User: The target is ASCH domain-containing protein, from Parcubacteria group.
Target sequence, which may be one domain of it: MKNWTLRFRQVDKKNFEEVRSGLKSTETRAATIKYRPIEVGNTLTFVCGNDRIVKKITAKYHWPNIDAMVKEIPFKQIMPSVDSVEEMKKAYASYPGYTEKIKEYGLLGFKLEGI
Starting binder, a nanobody: QVQLQESGGGLVQSGGSLRLSCAASRNISSFLEMGWYRQAPGNQRELVASIFVSGFKYYVDSVKGRFTISRDIAENTVYLQMNSLNPEDTAVYYCKGIVKENGRFYAYWGKGTQVTVSS

Backbone model:
Amino acid sequence: MKNWTLRFRQVDKKNFEEVRSGLKSTETRAATIKYRPIEVGNTLTFVCGNDRIVKKITAKYHWPNIDAMVKEIPFKQIMPSVDSVEEMKKAYASYPGYTEKIKEYGLLGFKLEGI
Amino acid sequence: QVQLQESGGGLVQSGGSLRLSCAASRNISSFLEMGWYRQAPGNQRELVASIFVSGFKYYVDSVKGRFTISRDIAENTVYLQMNSLNPEDTAVYYCKGIVKENGRFYAYWGKGTQVTVSS
Repeated sequence: MKNWTLRFRQVDKKNFEEVRSGLKSTETRAATIKYRPIEVGNTLTFVCGNDRIVKKITAKYHWPNIDAMVKEIPFKQIMPSVDSVEEMKKAYASYPGYTEKIKEYGLLGFKLEGI
Repeated sequence: QVQLQESGGGLVQSGGSLRLSCAASRNISSFLEMGWYRQAPGNQRELVASIFVSGFKYYVDSVKGRFTISRDIAENTVYLQMNSLNPEDTAVYYCKGIVKENGRFYAYWGKGTQVTVSS
């Protein structure tokens, strides 16, 4: 069973805690080639400083765009810190190159459960 | 359901301090996150500080170093200590808690407590 590691900067500790607490239950990535090998049954290890949490992937999704994603998954399960889909879209647009990557490749989603 | 009740608001001079309390009708260890929001007239409600079930505390930049969130699990109460208050901190302050029950997330809000900072 393959494990993948995702690292958070210390300044992003809030985002790590959203995963740890279960508030964020779907991890997403622009569907670039880097993330496509991640599959159901794999584990994701999230790291922030000396803190680690392991989650099991129980579902994998591929959406053509953000609107398709939020029709299937409540946006709070993806970005608990935003209060609307419009805020979520702004957040994705603020990541370097993400608007173009999502347009070209779409979005991957990984449903997370505790081990 | 969950009830949240804020107290400790009032009128205070600039530079002063206040301590807000949020009493919960449920064991606060069961919340995934609890926090304080504020809303000034004409503005949207905004996050001020939160505390996660793990004990991790988060603050927005405008209050870092001045405000401290804490909890007392035995008293089922979350606190916001507000120091070095200025008039821009004037707002109604709301307590929020998020729980997960039967696979669903529920957000509960208190009724709010007014904080007024005079110059």
All the binding effects discussed here come from computation, not from measurement. Positions are counted straight along each chain. I only have budget for variants that improve binding. Does F52N+S54K+F56Q qualify?

Reply: It doesn't; predicted binding falls a long way, and the starting design stays the current lead. All three positions are in the binder's second binding loop, CDR2. In the lead, F52 lies against K14, E17 and E18 on a target helix and L23 in the loop after it. S54 hydrogen-bonds to E17 and touches R20, while F56 covers K13, K14 and E17. With the swaps, the model finds no placement it trusts, so there are no new contacts to read. A likely reason is the loss of two greasy aromatic rings to smaller or more polar side chains, though the step can't say which swap matters most.

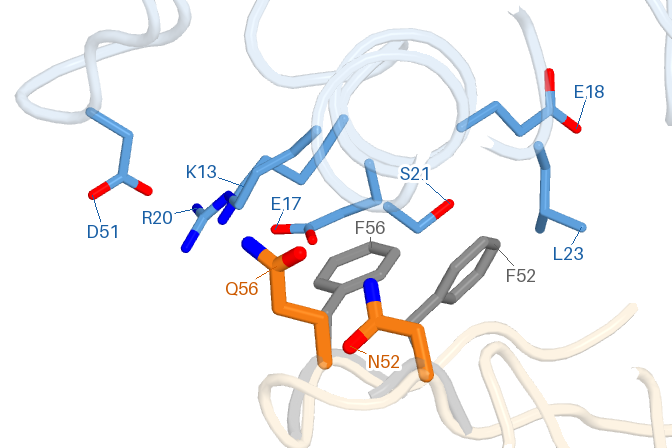
F52N and F56Q, with the old side chains in gray, the new ones in orange and target residues including K13, E17, E18 and L23 in blue; the variant is laid onto the earlier design's pose. The close-ups each come from a single predicted structure, whose polar contacts are dashed; a bond that most other predictions lack is treated as absent in the text.

User: Next is E33V+N102R, one swap in CDR1 and one in CDR3. Assess whether the pair damages binding to the target.

Reply: It doesn't; binding is predicted to improve, and this pair becomes the current lead. E33 sits against the target's L23, and V33 keeps that same contact. Valine is uncharged and greasy, so it probably suits a leucine neighbour better than glutamate does. Position 102 has no lasting contact with the target before or after, so the contacts give N102R no visible role. Since the swaps arrive together, the gain can't be assigned to either one.

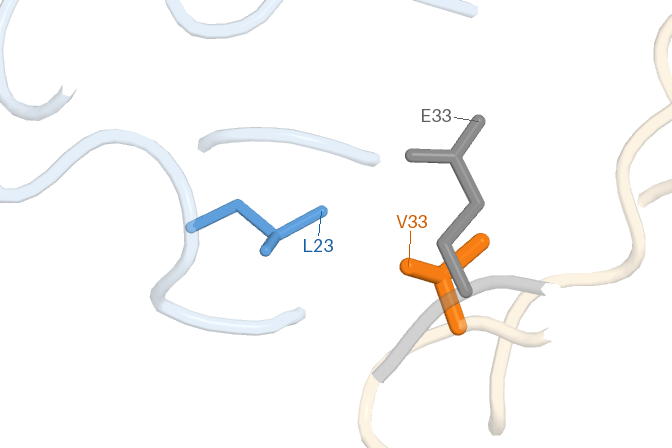
E33V beside the target's L23.

User: From that lead, take F52Y alone. Does it sacrifice binding strength?

Reply: Yes, some strength is sacrificed in the prediction, so F52 stays. Tyrosine keeps the aromatic ring but adds a polar hydroxyl. Y52 still touches the target's E17 and L23, but the contacts with K14 and E18 are gone. Elsewhere, the binder's F105 lets go of G22. The added polarity may fit this mostly greasy contact less well. With only one swap made, the loss belongs to F52Y.

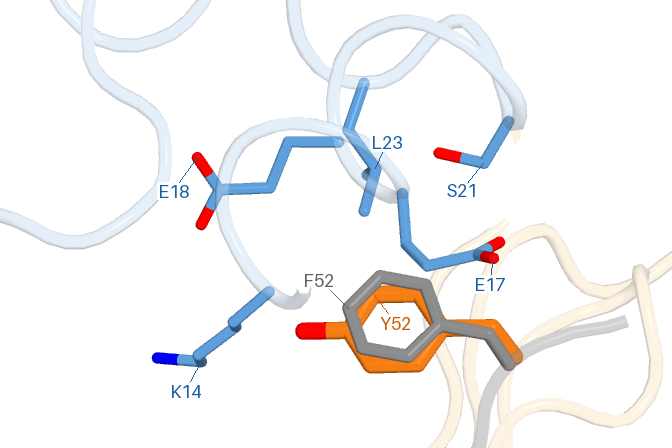
F52Y near K14, E17, E18 and L23 of the target.

User: Now V33F+F52V, which puts a ring at 33 and removes the one at 52. State whether it is favourable or unfavourable for binding.

Reply: Unfavourable, and strongly so by the prediction; the lead is unchanged. Before the step, V33 rests on L23, and F52 spans K14, E17, E18 and L23. Afterwards the complex can't be modelled with confidence, so it is unknown whether F33 reaches the target at all. Valine is much smaller than phenylalanine and has no ring, so it would probably cover less of the helix from position 52. Whether F33 helps or hurts is hidden by the pairing.

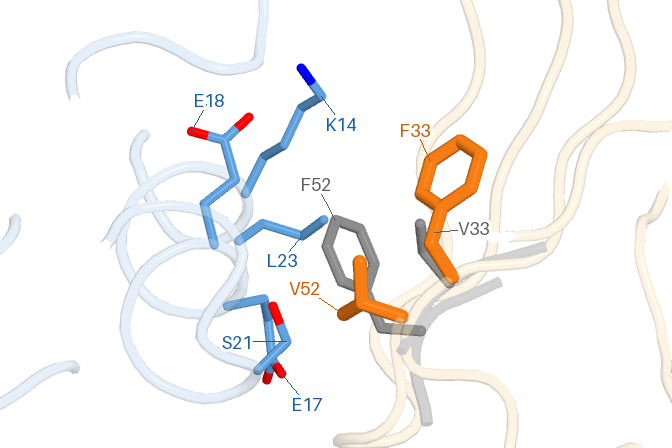
V33F and F52V near K14, E17, E18 and L23 of the target, with the variant laid onto the earlier design's pose.

User: Is the S54L+Y58D+F105I variant a weaker or stronger partner for the target?

Reply: Weaker, it appears, and by a large margin in the prediction, so none of the three is kept. S54 holds E17 through a hydrogen bond and touches R20. Y58, also in CDR2, lies on K14, and F105 in CDR3 covers G22 and L23. The variant gives no dependable picture of what replaces these contacts. One plausible cost is that leucine's side chain can't hydrogen-bond to E17. The other two swaps may contribute just as much.

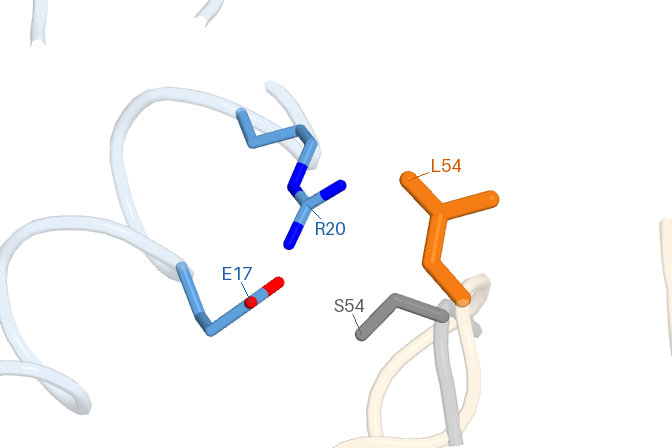
S54L near the target's E17 and R20.

User: Does F52K+Y58D disrupt the binder's association with the target?

Reply: Yes, the predicted association is badly disrupted, and the lead holds. The swaps replace two neighbouring aromatic side chains with charged ones. F52 had been covering K14, E17, E18 and L23, and Y58 had been lying on K14. No reliable arrangement emerges for K52 or D58. Lysine could in principle attract the glutamates, but it lacks the broad greasy ring that F52 offers, which may be the larger loss. The step doesn't separate the two swaps.

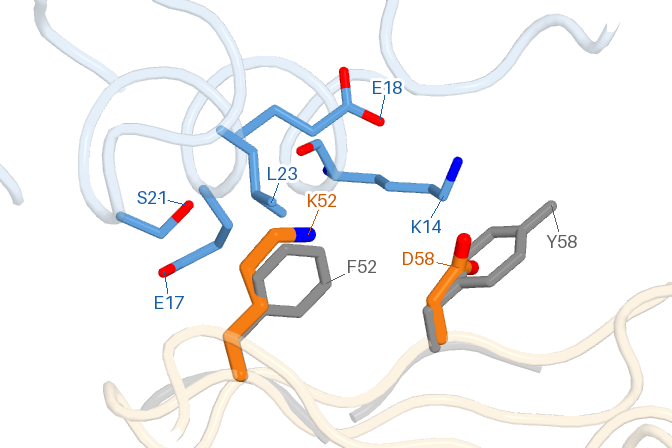
F52K and Y58D near K14, E17, E18 and L23 of the target, with the variant laid onto the earlier design's pose.

User: Same budget rule, improvements only. Does F52Y+K57I qualify?

Reply: It doesn't; binding is predicted to drop sharply. F52Y by itself, tried on this same lead, costs less than this, so the extra loss appears once K57I is added. That is hard to explain from contacts, because K57 in CDR2 has no steady one with the target in the lead. The variant's own pose is too uncertain to fill the gap. What can be said is that isoleucine gives up lysine's positive charge, and that this pair is worse than the tyrosine alone. The lead keeps both F52 and K57.

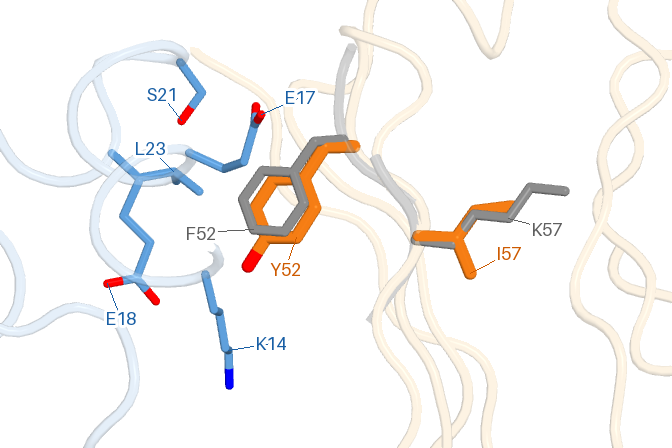
F52Y and K57I, with K14, E17, E18 and L23 of the target.

User: Assess whether L32I+F56Q damages binding to the target.

Reply: It does; predicted binding suffers heavily, and the lead is kept. L32 in CDR1 rests on the target's L23, and F56 covers K13, K14 and E17. Isoleucine is about as large and greasy as leucine, while glutamine is polar and has no ring. That makes F56Q the likelier source of trouble, but this is an inference, as neither swap is tried alone. The model gives no trustworthy position for either new side chain.

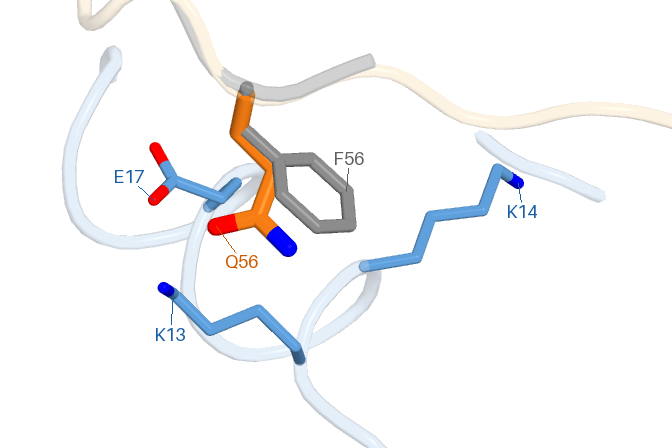
F56Q near K13, K14 and E17 of the target, with the variant laid onto the earlier design's pose.

User: Next is a single CDR3 swap, I98T. Does it sacrifice binding strength?

Reply: Yes, strength is lost in the prediction, though this is not a collapse. I98 touches the target's L23, and T98 still does, so the list of contacts doesn't show the difference. Threonine is a little smaller and more polar than isoleucine, which may make it a poorer match for leucine here. The lead keeps I98.

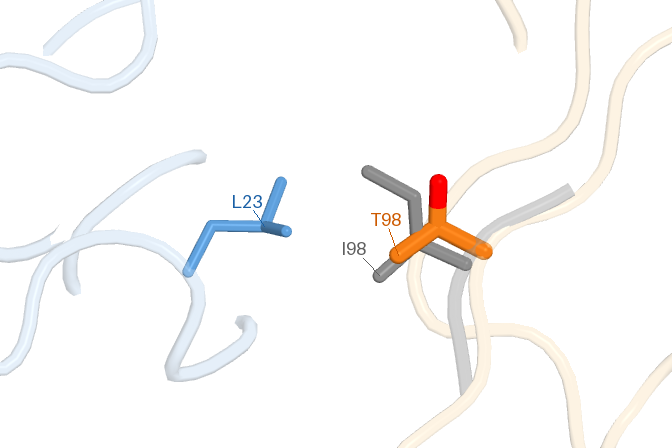
I98T beside the target's L23.

User: Then S54H+Y58G, back in CDR2. State whether it is favourable or unfavourable for binding.

Reply: Unfavourable, with a large predicted loss, so the lead stands. S54 had a hydrogen bond to E17 and contact with R20, and Y58 had its ring on K14. Glycine has no side chain with which to cover K14, so that contact is probably gone. Histidine is much bulkier than serine and may not fit the same space. The interface can't be placed with confidence, and the two effects remain tangled.

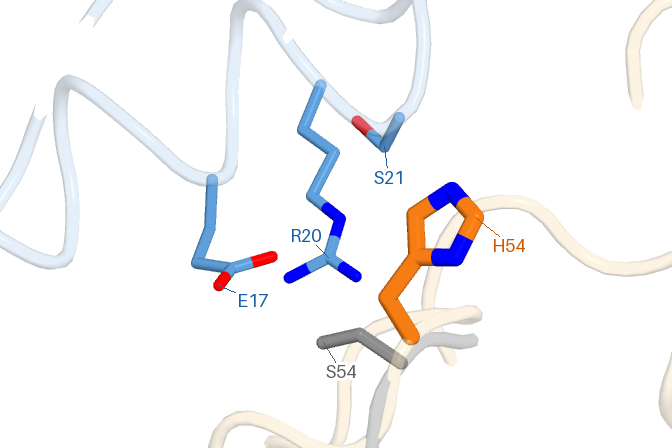
S54H near E17, R20 and S21 of the target.

User: Take F105P alone. Is this variant a weaker or stronger partner for the target?

Reply: Stronger, it appears; the prediction favours it, and F105P joins the current lead. The contacts would not have suggested this. F105 covers the target's G22 and L23, whereas P105 shows no lasting contact in this model. The benefit therefore has no explanation in the contact list. Because the swap is made alone, the gain does belong to it. A residue that touches the target is not always the best one for its position.

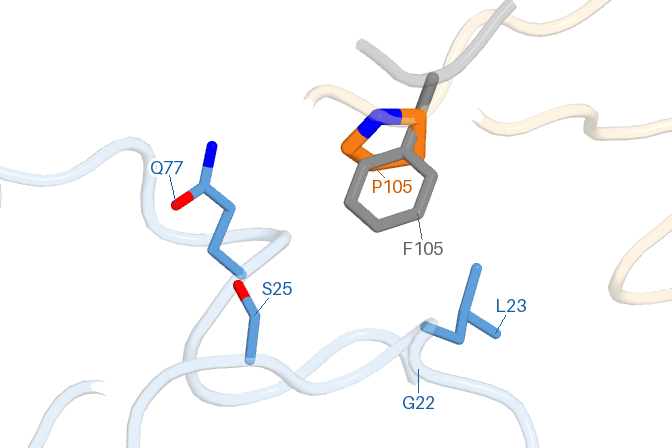
F105P near target residues including G22 and L23.

User: On that lead, try Y58E+P105N. Does it disrupt the binder's association with the target?

Reply: No, the predicted association is essentially unaffected, and with no gain the lead stays as it was. The contacts do change. E58 still touches K14 and now forms a salt bridge with it, as opposite charges can. The side chain of N105 hydrogen-bonds to the backbone of L23, and the binder's K100 does the same to the backbone of G22. Against that, F52 loses its contact with K14. The new polar contacts may simply be offset by that loss. So glutamate looks tolerable at 58 in this pairing, but not clearly better than tyrosine.

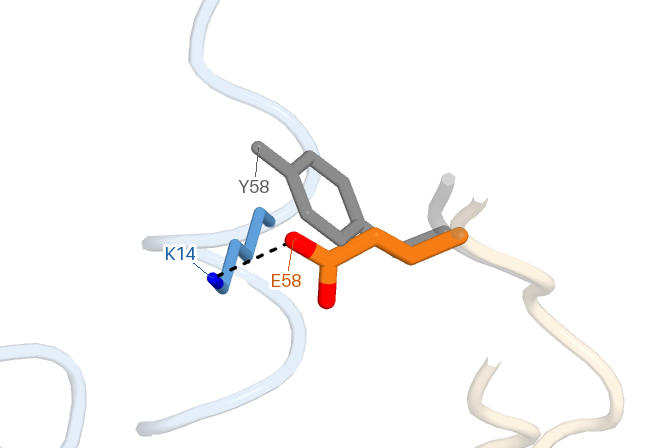
Y58E beside the target's K14.

User: Does L32D+F52L+Y58F qualify as an improvement?

Reply: It doesn't; predicted binding goes down steeply. In the lead, L32 meets L23, F52 lies along K14, E17 and E18, and Y58 covers K14. The variant has no pose firm enough to interpret. L32D puts a negative charge where a greasy side chain had met a leucine, which is a probable weakness. F52L also removes a ring, so the blame can't be narrowed to one swap. All three are dropped.

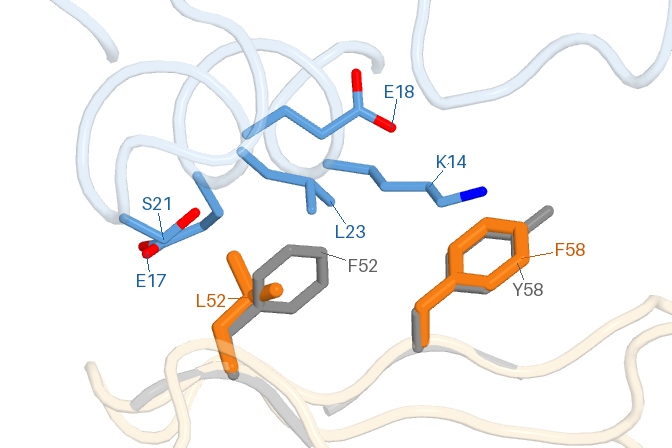
F52L and Y58F near K14, E17, E18 and L23 of the target, with the variant laid onto the earlier design's pose.

User: Now L32M+I98T+Y106K, with one swap in CDR1 and two in CDR3. Assess whether it damages binding to the target.

Reply: It doesn't; binding is predicted to improve, and all three swaps enter the current lead. L32 had touched only L23, while M32 reaches S21, G22 and L23. Methionine's long, greasy side chain may account for the wider contact. T98 stays on L23, as I98 did, and position 106 has no steady target contact either way. I98T was unfavourable when tried alone on an earlier lead, so it is not an obvious source of the gain. Still, only the trio is tested here, and M32 can't be given sole credit.

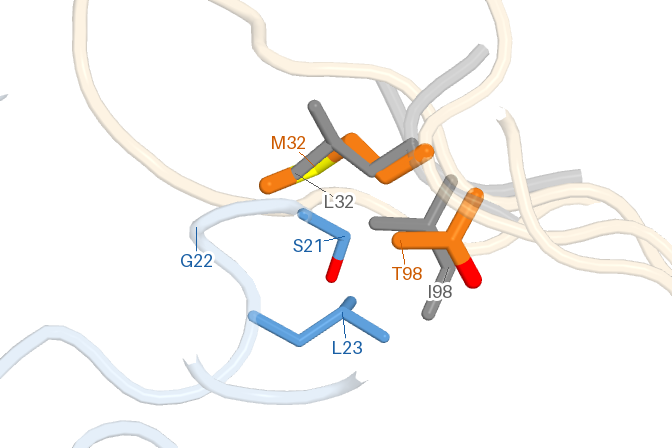
L32M and I98T near S21, G22 and L23 of the target.

User: With that lead, take F52V by itself. Does it sacrifice binding strength?

Reply: Yes, a great deal of it, according to the prediction. F52 had been in contact with K14, E17, E18 and L23, and with valine there the model no longer settles on a believable complex. Valine is greasy too, so greasiness alone seems not to be enough; the missing size and aromatic ring are the likely problem. This time no other swap shares the blame. F52 remains in the lead.

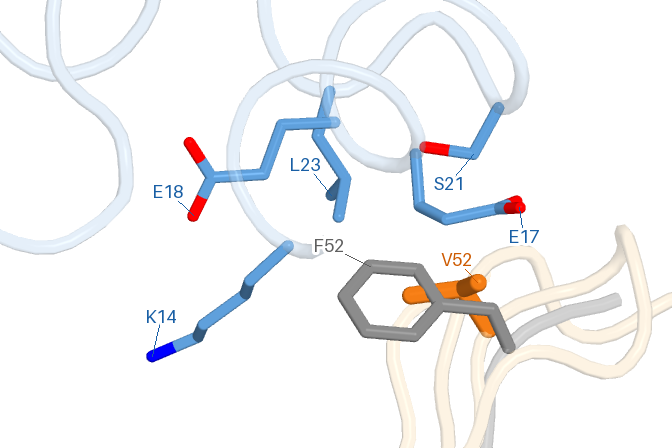
F52V near K14, E17, E18 and L23 of the target, with the variant laid onto the earlier design's pose.

User: Leucine is larger than valine. State whether F52L alone is favourable or unfavourable for binding.

Reply: Unfavourable, again with a large predicted loss. Here the model places the binder differently on the target. L52 leaves K14, E17, E18 and L23 and instead touches the target's H62, P64 and Y105. Leucine is greasy but has no aromatic ring, so it may not hold the original site well enough to keep the binder there. The lead keeps F52.

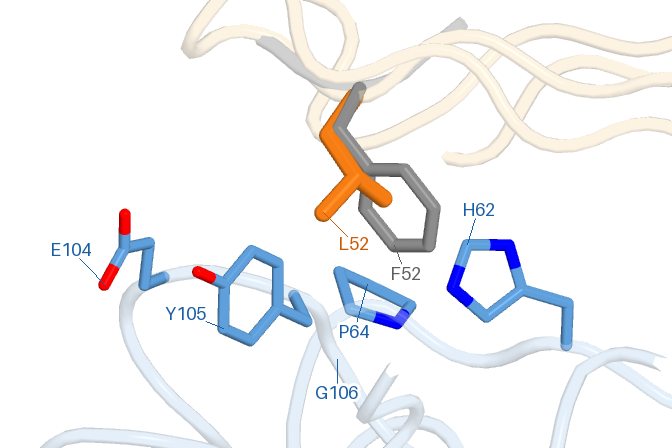
F52L near H62, P64 and Y105 of the target, with the old binder laid onto the new pose.

User: What if a larger ring is added nearby, as in F52L+Y58W? Is this variant a weaker or stronger partner for the target?

Reply: Weaker, it appears, and far weaker in the prediction, so the lead doesn't move. Y58 covers K14 in the lead, and tryptophan would offer a bigger aromatic surface. Any such benefit doesn't rescue the pair. F52L is already very costly alone on this same lead, which is probably enough to explain the result. No confident contacts are available for either new residue, so Y58W itself remains unjudged.

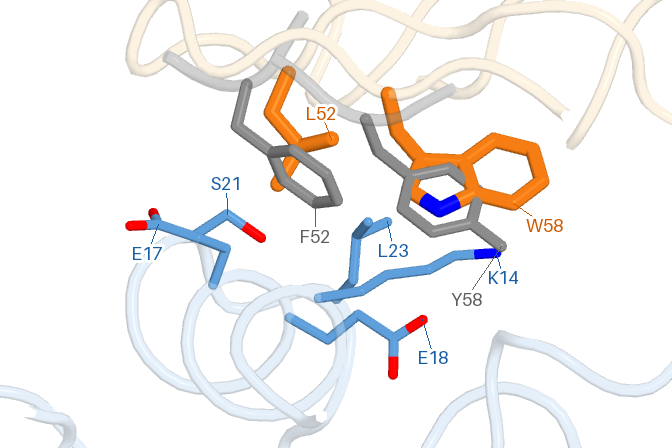
F52L and Y58W near K14, E17, E18 and L23 of the target.

User: Consider M32G+S54G+P105I. Does it disrupt the binder's association with the target?

Reply: Yes, the predicted association is severely disrupted, and the lead is kept. M32 touches S21, G22 and L23, S54 hydrogen-bonds to E17 and meets R20, and P105 now rests on L23. The two glycines remove both of the first side chains, so those contacts can't be made by side chains any more. That is a reasonable explanation, but P105I is changed in the same step and can't be cleared. The modelled complex is too uncertain to show what remains.

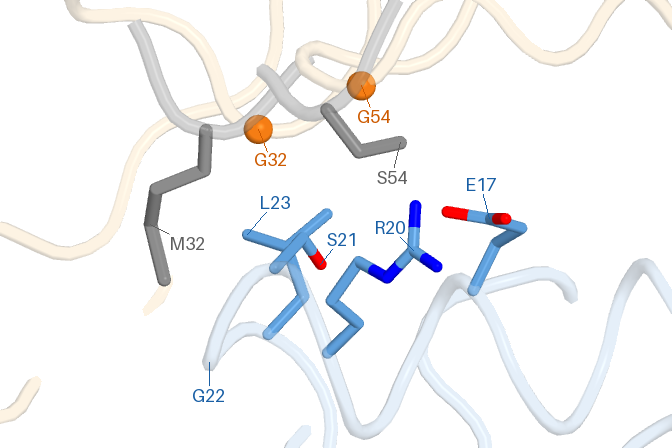
M32G and S54G near E17, R20, S21, G22 and L23 of the target.

User: Which design is best overall, and what does this target want from a binder?

Reply: The best is the lead carrying E33V, N102R, F105P, L32M, I98T and Y106K. It is predicted to bind far better than the start, with moderate confidence in its modelled interface.
Final binder: QVQLQESGGGLVQSGGSLRLSCAASRNISSFMVMGWYRQAPGNQRELVASIFVSGFKYYVDSVKGRFTISRDIAENTVYLQMNSLNPEDTAVYYCKGTVKERGRPKAYWGKGTQVTVSS

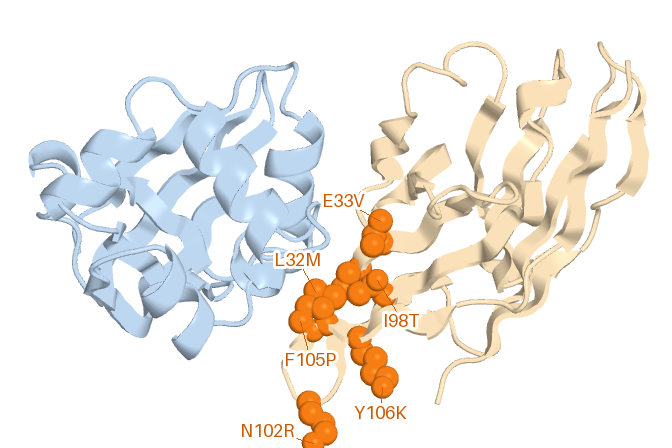
The whole final complex, with the target in pale blue, the binder in pale orange and the side chains that differ from the start as orange spheres.

The predictions favor a binder that covers the target's helix from K13 to S21 and the G22 and L23 loop beside it. Position 52 matters most clearly. It wants phenylalanine, whose ring spans K14, E17, E18 and L23. Tyrosine alone is worse, and valine or leucine alone is far worse. Asparagine and lysine also fail, but only alongside other swaps.

Around it, keep S54 for its hydrogen bond to E17 and F56 for its ring over K13, K14 and E17. Every group of swaps that changes either one does badly, though neither position is tested alone. At 58, an aromatic side chain over K14 works, and glutamate is tolerated when paired with N105. Aspartate, glycine, phenylalanine and tryptophan appear there only in failing groups, so they are not settled.

Near L23, favor uncharged, greasy side chains in CDR1: M32 and V33 are both in the best design, though each arrived with other swaps. Avoid aspartate or glycine at 32, with the caution that both were tested in company. At 98, threonine is worse than isoleucine by itself yet is part of a later winning trio, so its value seems to depend on its surroundings. At 105, proline beats phenylalanine for reasons the contacts don't show.

Finally, don't treat a residue without contacts as free to change. K57 has no steady contact, yet adding K57I to F52Y makes the prediction worse.